# Mutating a nanobody against a thioredoxin-like protein, one residue at a time

## What is the target?

The target is a thioredoxin domain-containing protein from Hippea; the sequence shown may be one domain of it. Thioredoxin folds are best known for redox chemistry on cysteines.

Target sequence: MKELDSKEEFESFIQNKKPSIVVFSTHDCATCKPVKDKIASRFKDIDAANIYLDDVRELAGELSIFNVPVVCIYLEGKELYRFIRVFSLDKIEEKINRIMEFI

The binder is a nanobody, numbered sequentially along the chain shown rather than by an antibody scheme.

Starting nanobody: QVQLVESGGGLVQPGGSLRLSCAASGITSSIYPMGWYRQAPGKQRELVARSLGELTIVYADSVKGRFTISRDNDKSTVYLQMNSLKPEDTAVYYCNIYEFTSDGSGDEESWGQGTQVTVSS

Predicted complex (target, then binder):
């Protein structure tokens, strides 16, 4: 899974005409690694990346992400979906598939 | 609730042109595909063109090279420029919008009432 280490890399990563997945985490987040591993395993054909918000605190504030992990789906630089508390990989896949119907 | 107002339909000779407009109000989503479908008498409604955003545009094969979709996001308006019109393009044209909801609770789809396009000599 790609690691994004700046706001500029994040902004470039999400600028695609196909959906992309960003996992928001912090270095001290014990539950974030299993989430990253599950996303990478399930969505091998989808661009997916992780960003550590404790390295990019400006972005955490701008996105209003105060607790991790958070998983978002982006298209053309914009957030389409945000998953905060309950991560159903089936629900994430359902939304990816729905987006693909419009492409 | 999203409301859609279509305009620009009418009667035109084969080879002619028309431009359809669809203005939307009440949009709450940051990304909302907008597009055009059509339905001829006795046929199923079919996609004509859809604009998801600036990068993604889809056309039906039967209209490629003749129709052009465009949008003005500041006005929440989508346009369909129809050139080289043929009798088989005769249909009611419907504007469509789809709204992605960021919390995943339920996306919403809305339709206009339709505008008639008739291509006849």

Every structure and binding effect described here comes from computation; none has been measured in a laboratory.

## Where does the nanobody sit?

The site joins a strand region (L75, K78 to F83) to a helix (K91 to F102), with K17, E76 and I103 in nearby loops. Its greasy patches, notably L80 and F102, lie among many positive lysines and arginines. In the starting model, CDR2 lies along target E76, F102 and I103, while CDR3 reaches Y81, R82, R98 and F102. CDR1 adds I31, against L75, K78 and L80, and P33, against F102.

## G53L

What does a leucine do in CDR2 at G53, which only grazes target E76 in the parent sequence?

Result: Predicted affinity is essentially unchanged, and the parent sequence stays. L53 now rests against target L75, E76 and K78, but I31 loses K78 and P33 loses F102. The new greasy contact may simply be offset by those losses.

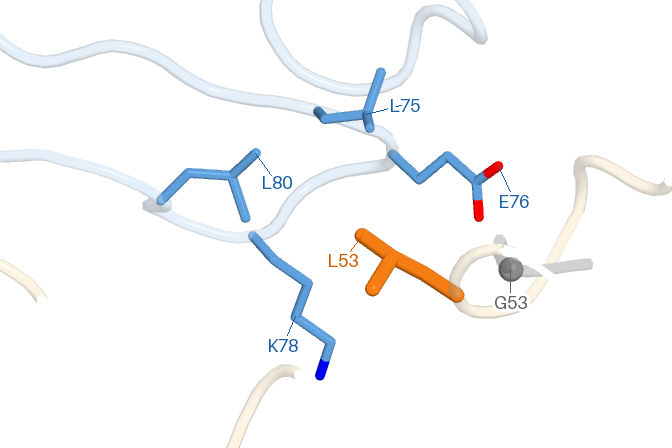
Close-up of G53L, with the old side chain gray, the new one orange and target residues L75, E76, K78 and L80 blue. Here and below, any dashes link polar atoms that lie close in one sampled model; some don't hold up in repeat predictions, and the text doesn't count them.

## L52F

How does a larger, aromatic side chain fare at L52, the CDR2 residue lying against target F102?

Result: The mutant is level with the parent sequence by the score, so the parent is kept. F52 holds on to target F102 and adds L75 and L80, while F100 in CDR3 lets go of L80. The extra bulk perhaps takes over a greasy surface that F100 already covers.

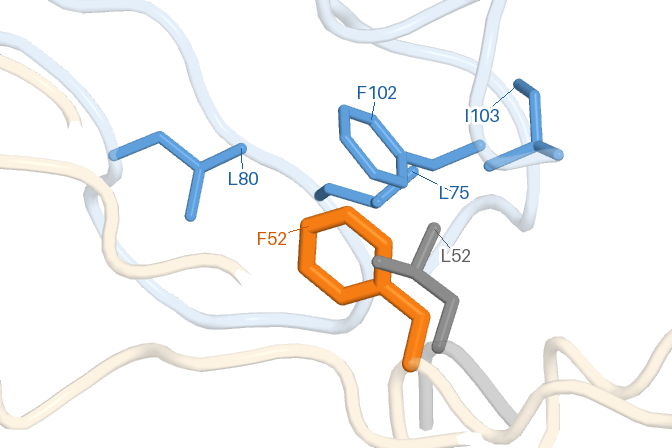
Close-up of L52F with target residues L75, L80, F102 and I103.

## G53S

What if G53, beside target E76, becomes a small polar serine instead?

Result: No real change in predicted binding; the parent sequence remains. S53 hydrogen-bonds to target E76, yet the backbone hydrogen bonds from E54 and L55 to that same residue disappear, as does L52's contact with F102. One polar contact seems to be traded for others.

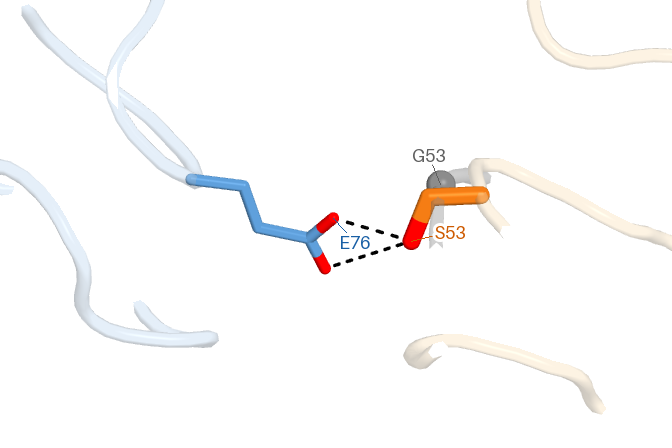
Close-up of G53S with target residue E76.

## F100V

F100 in CDR3 touches target L80, Y81, I99 and F102. What follows when valine replaces it?

Result: By the score the two are about equal, and the parent sequence is retained. V100 reaches only target Y81, as expected of a smaller side chain. Elsewhere, G104 gains a backbone hydrogen bond to K95 and D107 a salt bridge with it, which may make up for the lost contact.

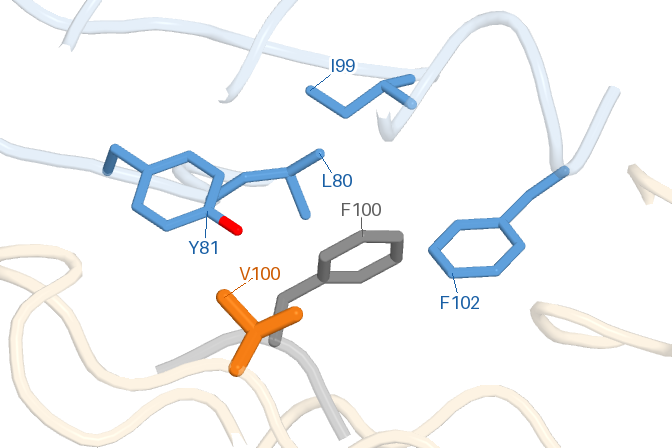
Close-up of F100V with target residues L80, Y81, I99 and F102.

## L52H

Can histidine stand in for L52, which sits against target F102?

Result: The mutation is computed to be strongly unfavorable, and the parent sequence stays. The model finds no dependable placement for this nanobody, so its new contacts cannot be read. Histidine is more polar than leucine, which probably suits a greasy neighbor poorly.

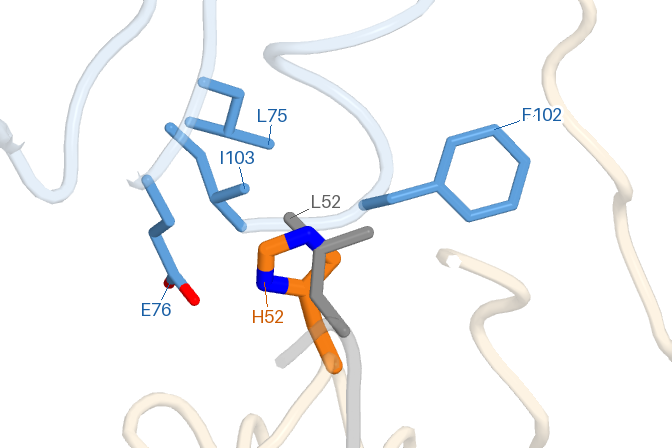
Close-up of L52H with target residues L75, E76, F102 and I103.

## G104D

G104 in CDR3 lies near target Y81 and K95, with little direct contact. What does a negative charge do there?

Result: Predicted affinity holds steady, so nothing is carried forward. D104 comes only loosely near target K91. An acid among lysines sounds attractive, but without a firm contact the charge appears to add little.

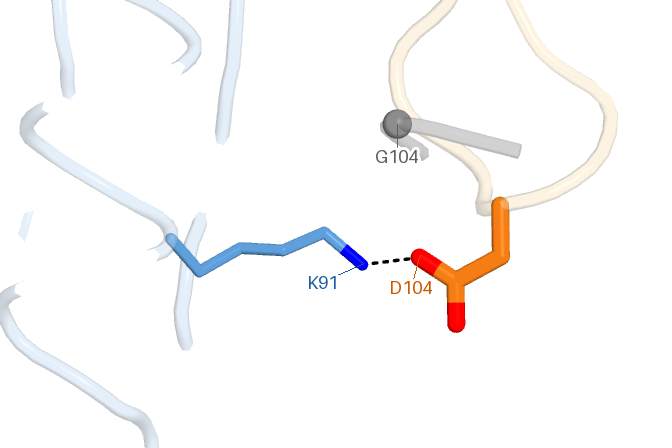
Close-up of G104D, the old binder laid onto the new pose, with target residue K91.

## S102G

S102 pairs backbone to backbone with target R82. Does the loop need its side chain, or will glycine do?

Result: The mutant scores much as the parent sequence does, and the parent is kept. G102 still pairs with target R82 and now with L80 too, while G104 and D107 pick up K95. Since the pairing runs through the backbone, the serine side chain seems dispensable.

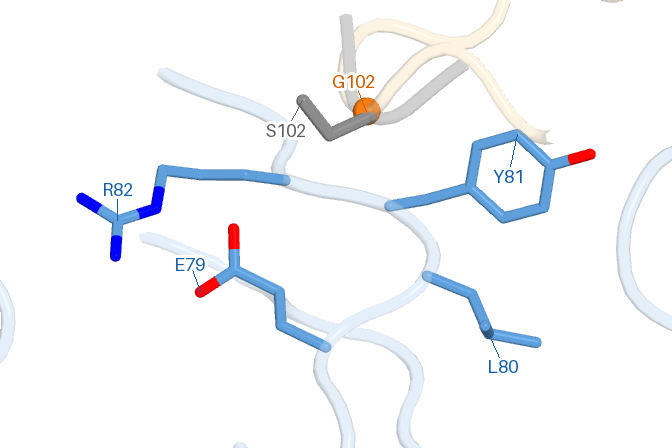
Close-up of S102G with target residues E79, L80, Y81 and R82.

## S30A

At the CDR1 edge, S30 skims target K78 and E79. What happens if its hydroxyl is removed?

Result: Predicted binding is neither stronger nor weaker to any meaningful degree; the parent sequence stands. A30 makes a backbone hydrogen bond to target K78, a contact that does not need the serine hydroxyl.

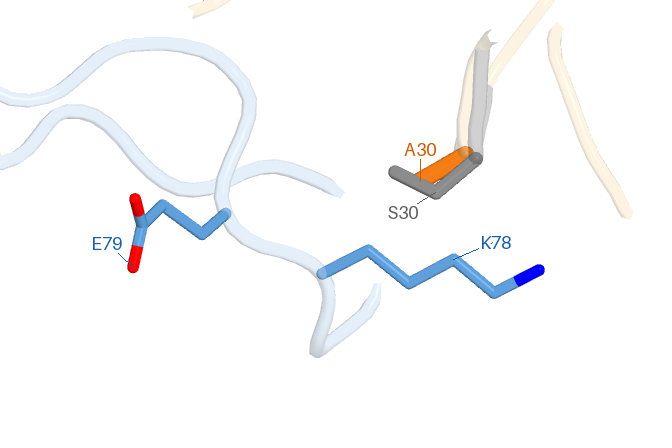
Close-up of S30A with target residues K78 and E79.

## D107L

D107 in CDR3 hydrogen-bonds to target Y81 and lies against it. What does a greasy leucine do instead?

Result: Predicted affinity is far lower, and the parent sequence is kept. No reliable pose emerges, so there are no new contacts to describe. Leucine cannot replace the hydrogen bond or the negative charge, a plausible cause of the loss.

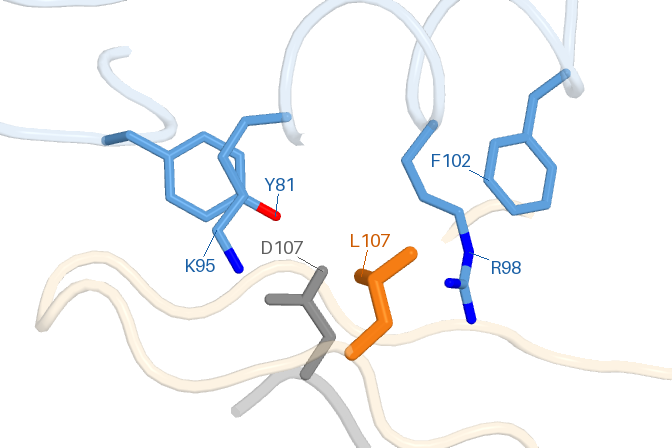
Close-up of D107L with target residues Y81, K95, R98 and F102.

## Y98R

The nanobody's Y98 hydrogen-bonds to target R98 and also lies against R98 and F102. What if it becomes arginine?

Result: The mutant is greatly inferior by the score, leaving the parent sequence in place. Again the modelled placement is too uncertain to interpret. Arginine would bring a positive charge toward target R98, and like charges repel; the aromatic ring is lost as well.

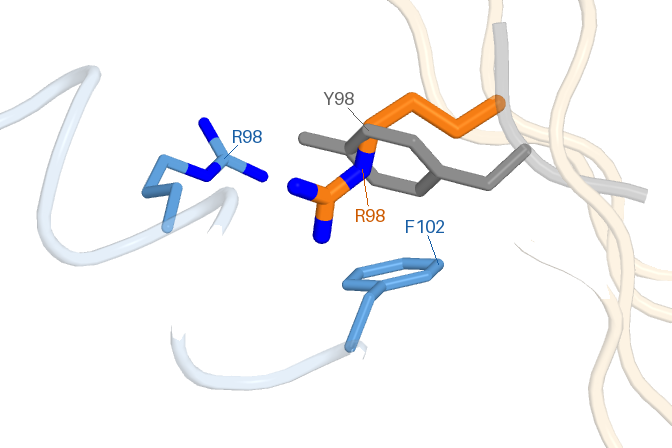
Close-up of Y98R with target residues R98 and F102.

## D107W

Would a large aromatic ring serve at D107, the residue bound to target Y81?

Result: Predicted binding is much weaker, and the parent sequence continues. This nanobody also lacks a trustworthy pose. Tryptophan, like leucine, carries no negative charge, so both mutants fit the idea that this position calls for an acid.

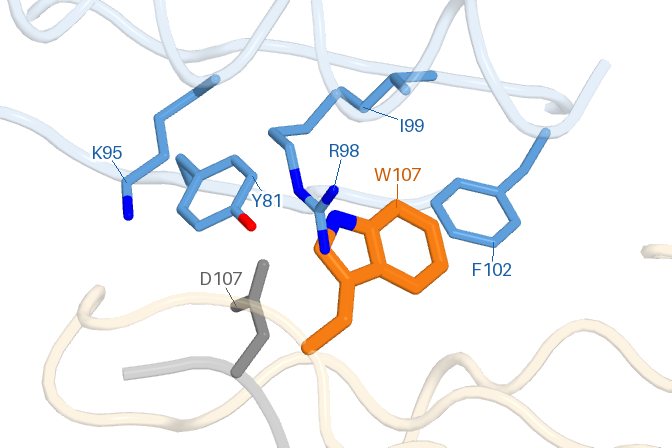
Close-up of D107W with target residues Y81, K95, R98, I99 and F102.

## P33S

P33 in CDR1 touches target F102. How does a small polar serine compare?

Result: There is no clear difference in predicted affinity, so the parent sequence stays. S33 keeps the contact with target F102, and G104 and D107 both gain K95. Against that, L55 loses K17 and F100 loses L80 and I99, which may cancel the gains.

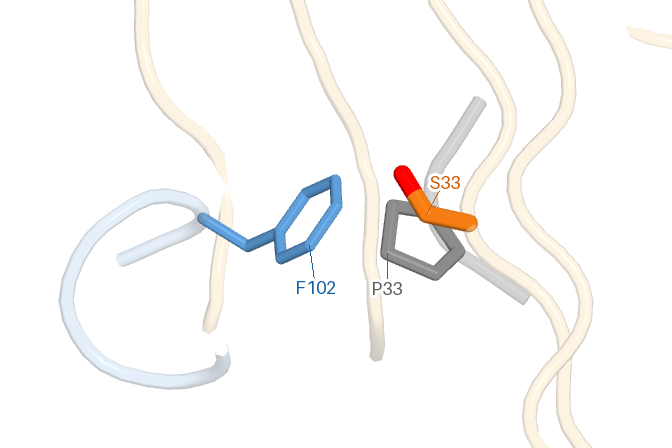
Close-up of P33S with target residue F102.

## P33V

What if that same proline, next to target F102, becomes a greasy valine?

Result: The mutant is far superior by the score and becomes the new parent sequence. Oddly, V33 itself shows no lasting contact with the target. G104 and D107 gain K95, as with serine, and D103 adds a backbone hydrogen bond to K91. L52 loses F102, E54 loses E76 and L55 loses K17. The contacts do not fully explain so large a gain.

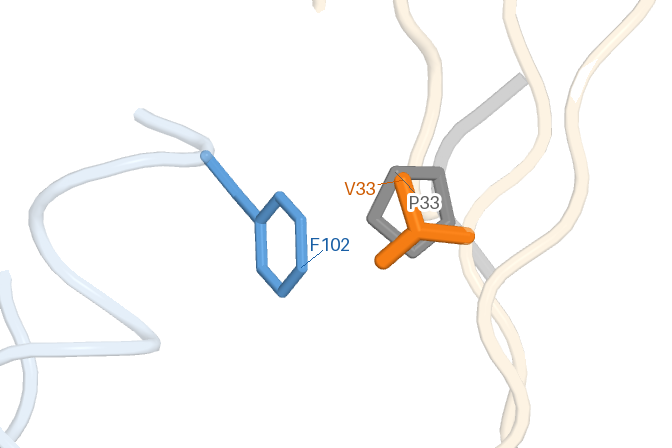
Close-up of P33V with target residue F102.

## I31A

In the parent sequence, now carrying P33V, I31 of CDR1 lies against target L80. What does trimming it to alanine do?

Result: Predicted affinity stays about where it was, and the mutation is not carried forward. A31 only brushes target E79 and L80. The lost greasy contact apparently matters little here.

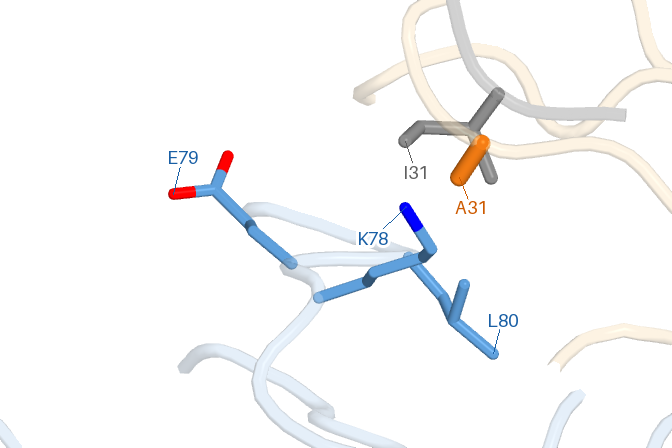
Close-up of I31A with target residues K78, E79 and L80.

## L52V

L52 rests against target L75 in the current parent sequence. How does the slightly smaller valine behave?

Result: The mutation is computed to be favorable, and P33V/L52V becomes the parent sequence. V52 sits against target F102, and E54 and L55 regain their backbone hydrogen bonds to E76, although R50 loses its bond to the backbone of E101. A compact greasy side chain may suit this spot.

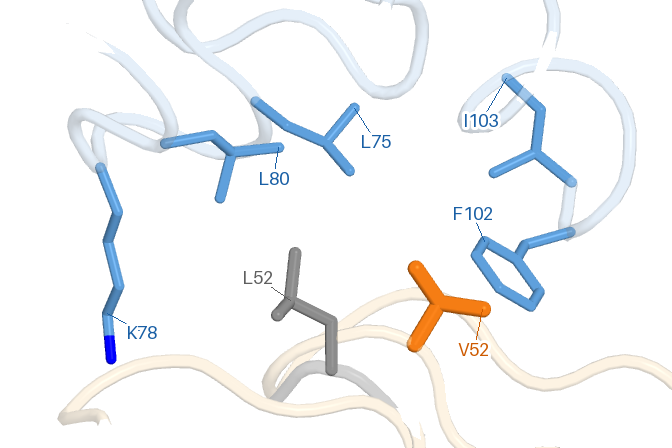
Close-up of L52V with target residues L75, K78, L80, F102 and I103.

## R50G

R50 in CDR2 hydrogen-bonds to the backbone of target F102 and lies against that residue. What remains if glycine removes the side chain?

Result: Predicted binding is far weaker, so the parent sequence is unchanged. G50 holds nothing on the target, V52 loses F102, and E54 and L55 lose E76. Glycine has no side chain to make the arginine's contacts, and its neighbors' contacts go too.

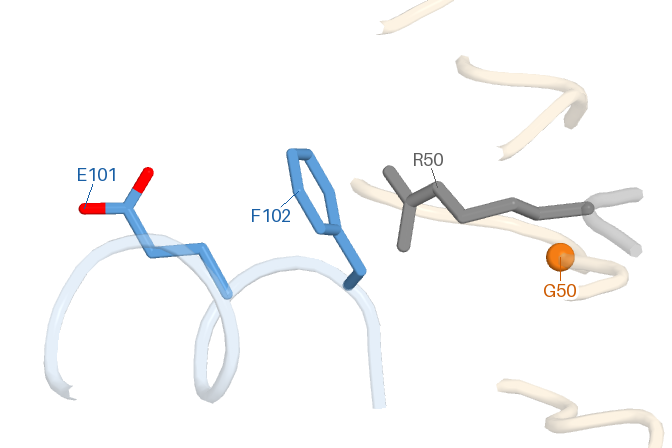
Close-up of R50G with target residues E101 and F102.

## S102F

S102 still pairs through its backbone with target R82. Can the position take a bulky phenylalanine?

Result: Predicted affinity is lower, and the parent sequence is kept. The backbone pairing survives and I31 gains L75, but T56 loses its side-chain hydrogen bond to E76. Glycine was tolerated here, so the ring's size is the likelier problem.

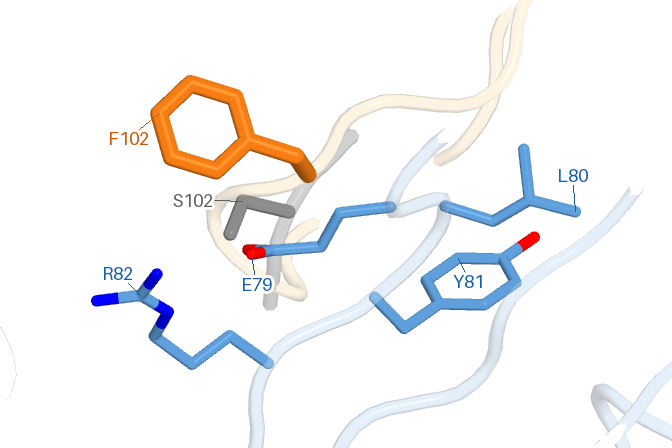
Close-up of S102F with target residues E79, L80, Y81 and R82.

## S105R

S105 in CDR3 passes near target K91. What does a long, positive arginine bring?

Result: The score barely separates the two, and the parent sequence stays. R105 still only grazes target K91, and D103 loses its backbone hydrogen bond to that lysine. Two positive side chains have little reason to attract each other.

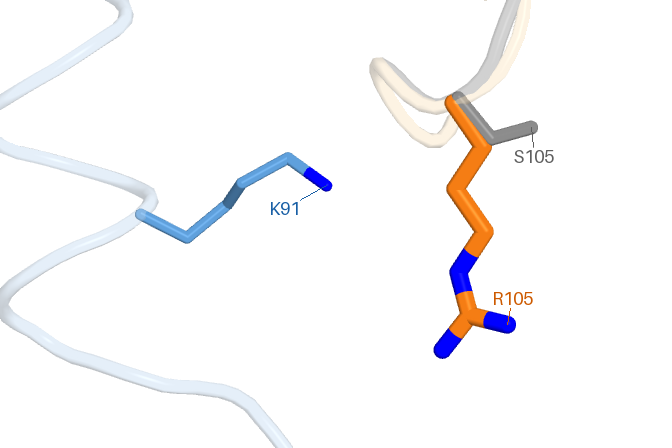
Close-up of S105R with target residue K91.

## I31A, on the P33V/L52V parent

I31 now touches target K78 and L80. Does alanine behave differently once L52V is present?

Result: This time the mutant is superior by the score, and it becomes the parent sequence. A31 again only skims target E79 and L80, so the contacts do not explain the gain. The benefit may depend on the surrounding sequence, since the same mutation made no difference before L52V.

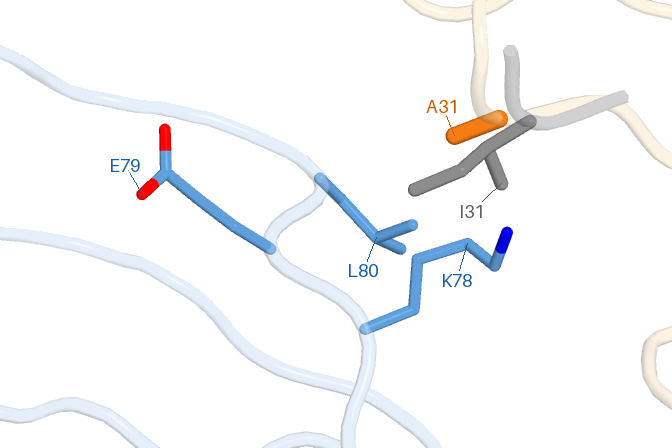
Close-up of I31A with target residues K78, E79 and L80.

## Which sequence comes out best?

The best design carries I31A/P33V/L52V, and its predicted affinity is far higher than that of the starting nanobody. In its model, V33 and V52 both touch target F102, D107 hydrogen-bonds to Y81 and forms a salt bridge with K95, and E109 forms another with R98.

Final nanobody: QVQLVESGGGLVQPGGSLRLSCAASGITSSAYVMGWYRQAPGKQRELVARSVGELTIVYADSVKGRFTISRDNDKSTVYLQMNSLKPEDTAVYYCNIYEFTSDGSGDEESWGQGTQVTVSS

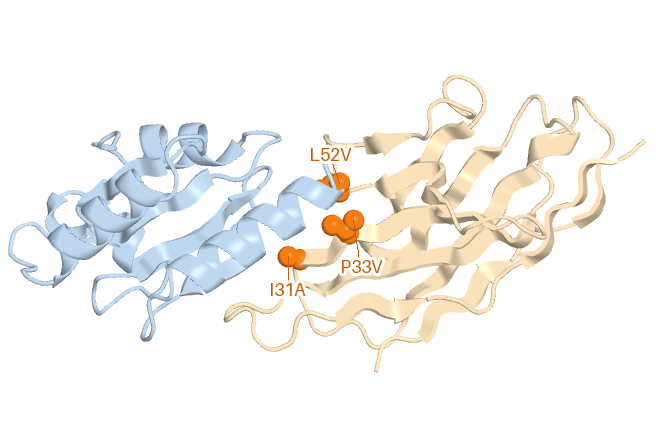
The whole final complex, target pale blue and binder pale orange, with the side chains that differ from the start as orange spheres.

## What does this target want from a binder?

The predictions favor three polar or aromatic anchors. Position 50 wants a long side chain such as arginine, able to reach the target's backbone near E101 and F102; glycine fails. Position 98 favors tyrosine beside target R98 and F102, and arginine is a poor substitute. Position 107 favors aspartate, facing Y81 and K95, since both leucine and tryptophan fail.

Around F102, modest greasy side chains do best. At position 52, valine is favored over leucine, phenylalanine is merely tolerated and histidine is heavily penalized. At position 33, valine is strongly favored and serine only matches proline, for reasons the contacts leave open. Alanine at position 31 is neutral or helpful depending on its surroundings.

Position 102 should stay small, because its backbone does the pairing. Positions 30, 53, 104 and 105 tolerate the changes tried, and valine at 100 costs little. The backbone bonds from 54 and 55 to target E76 recur in the better models, yet G53S loses them without penalty, so their weight is uncertain.

What to avoid, then, is added positive charge facing the target's lysines and arginines, loss of the acid at 107, and bulk at 102.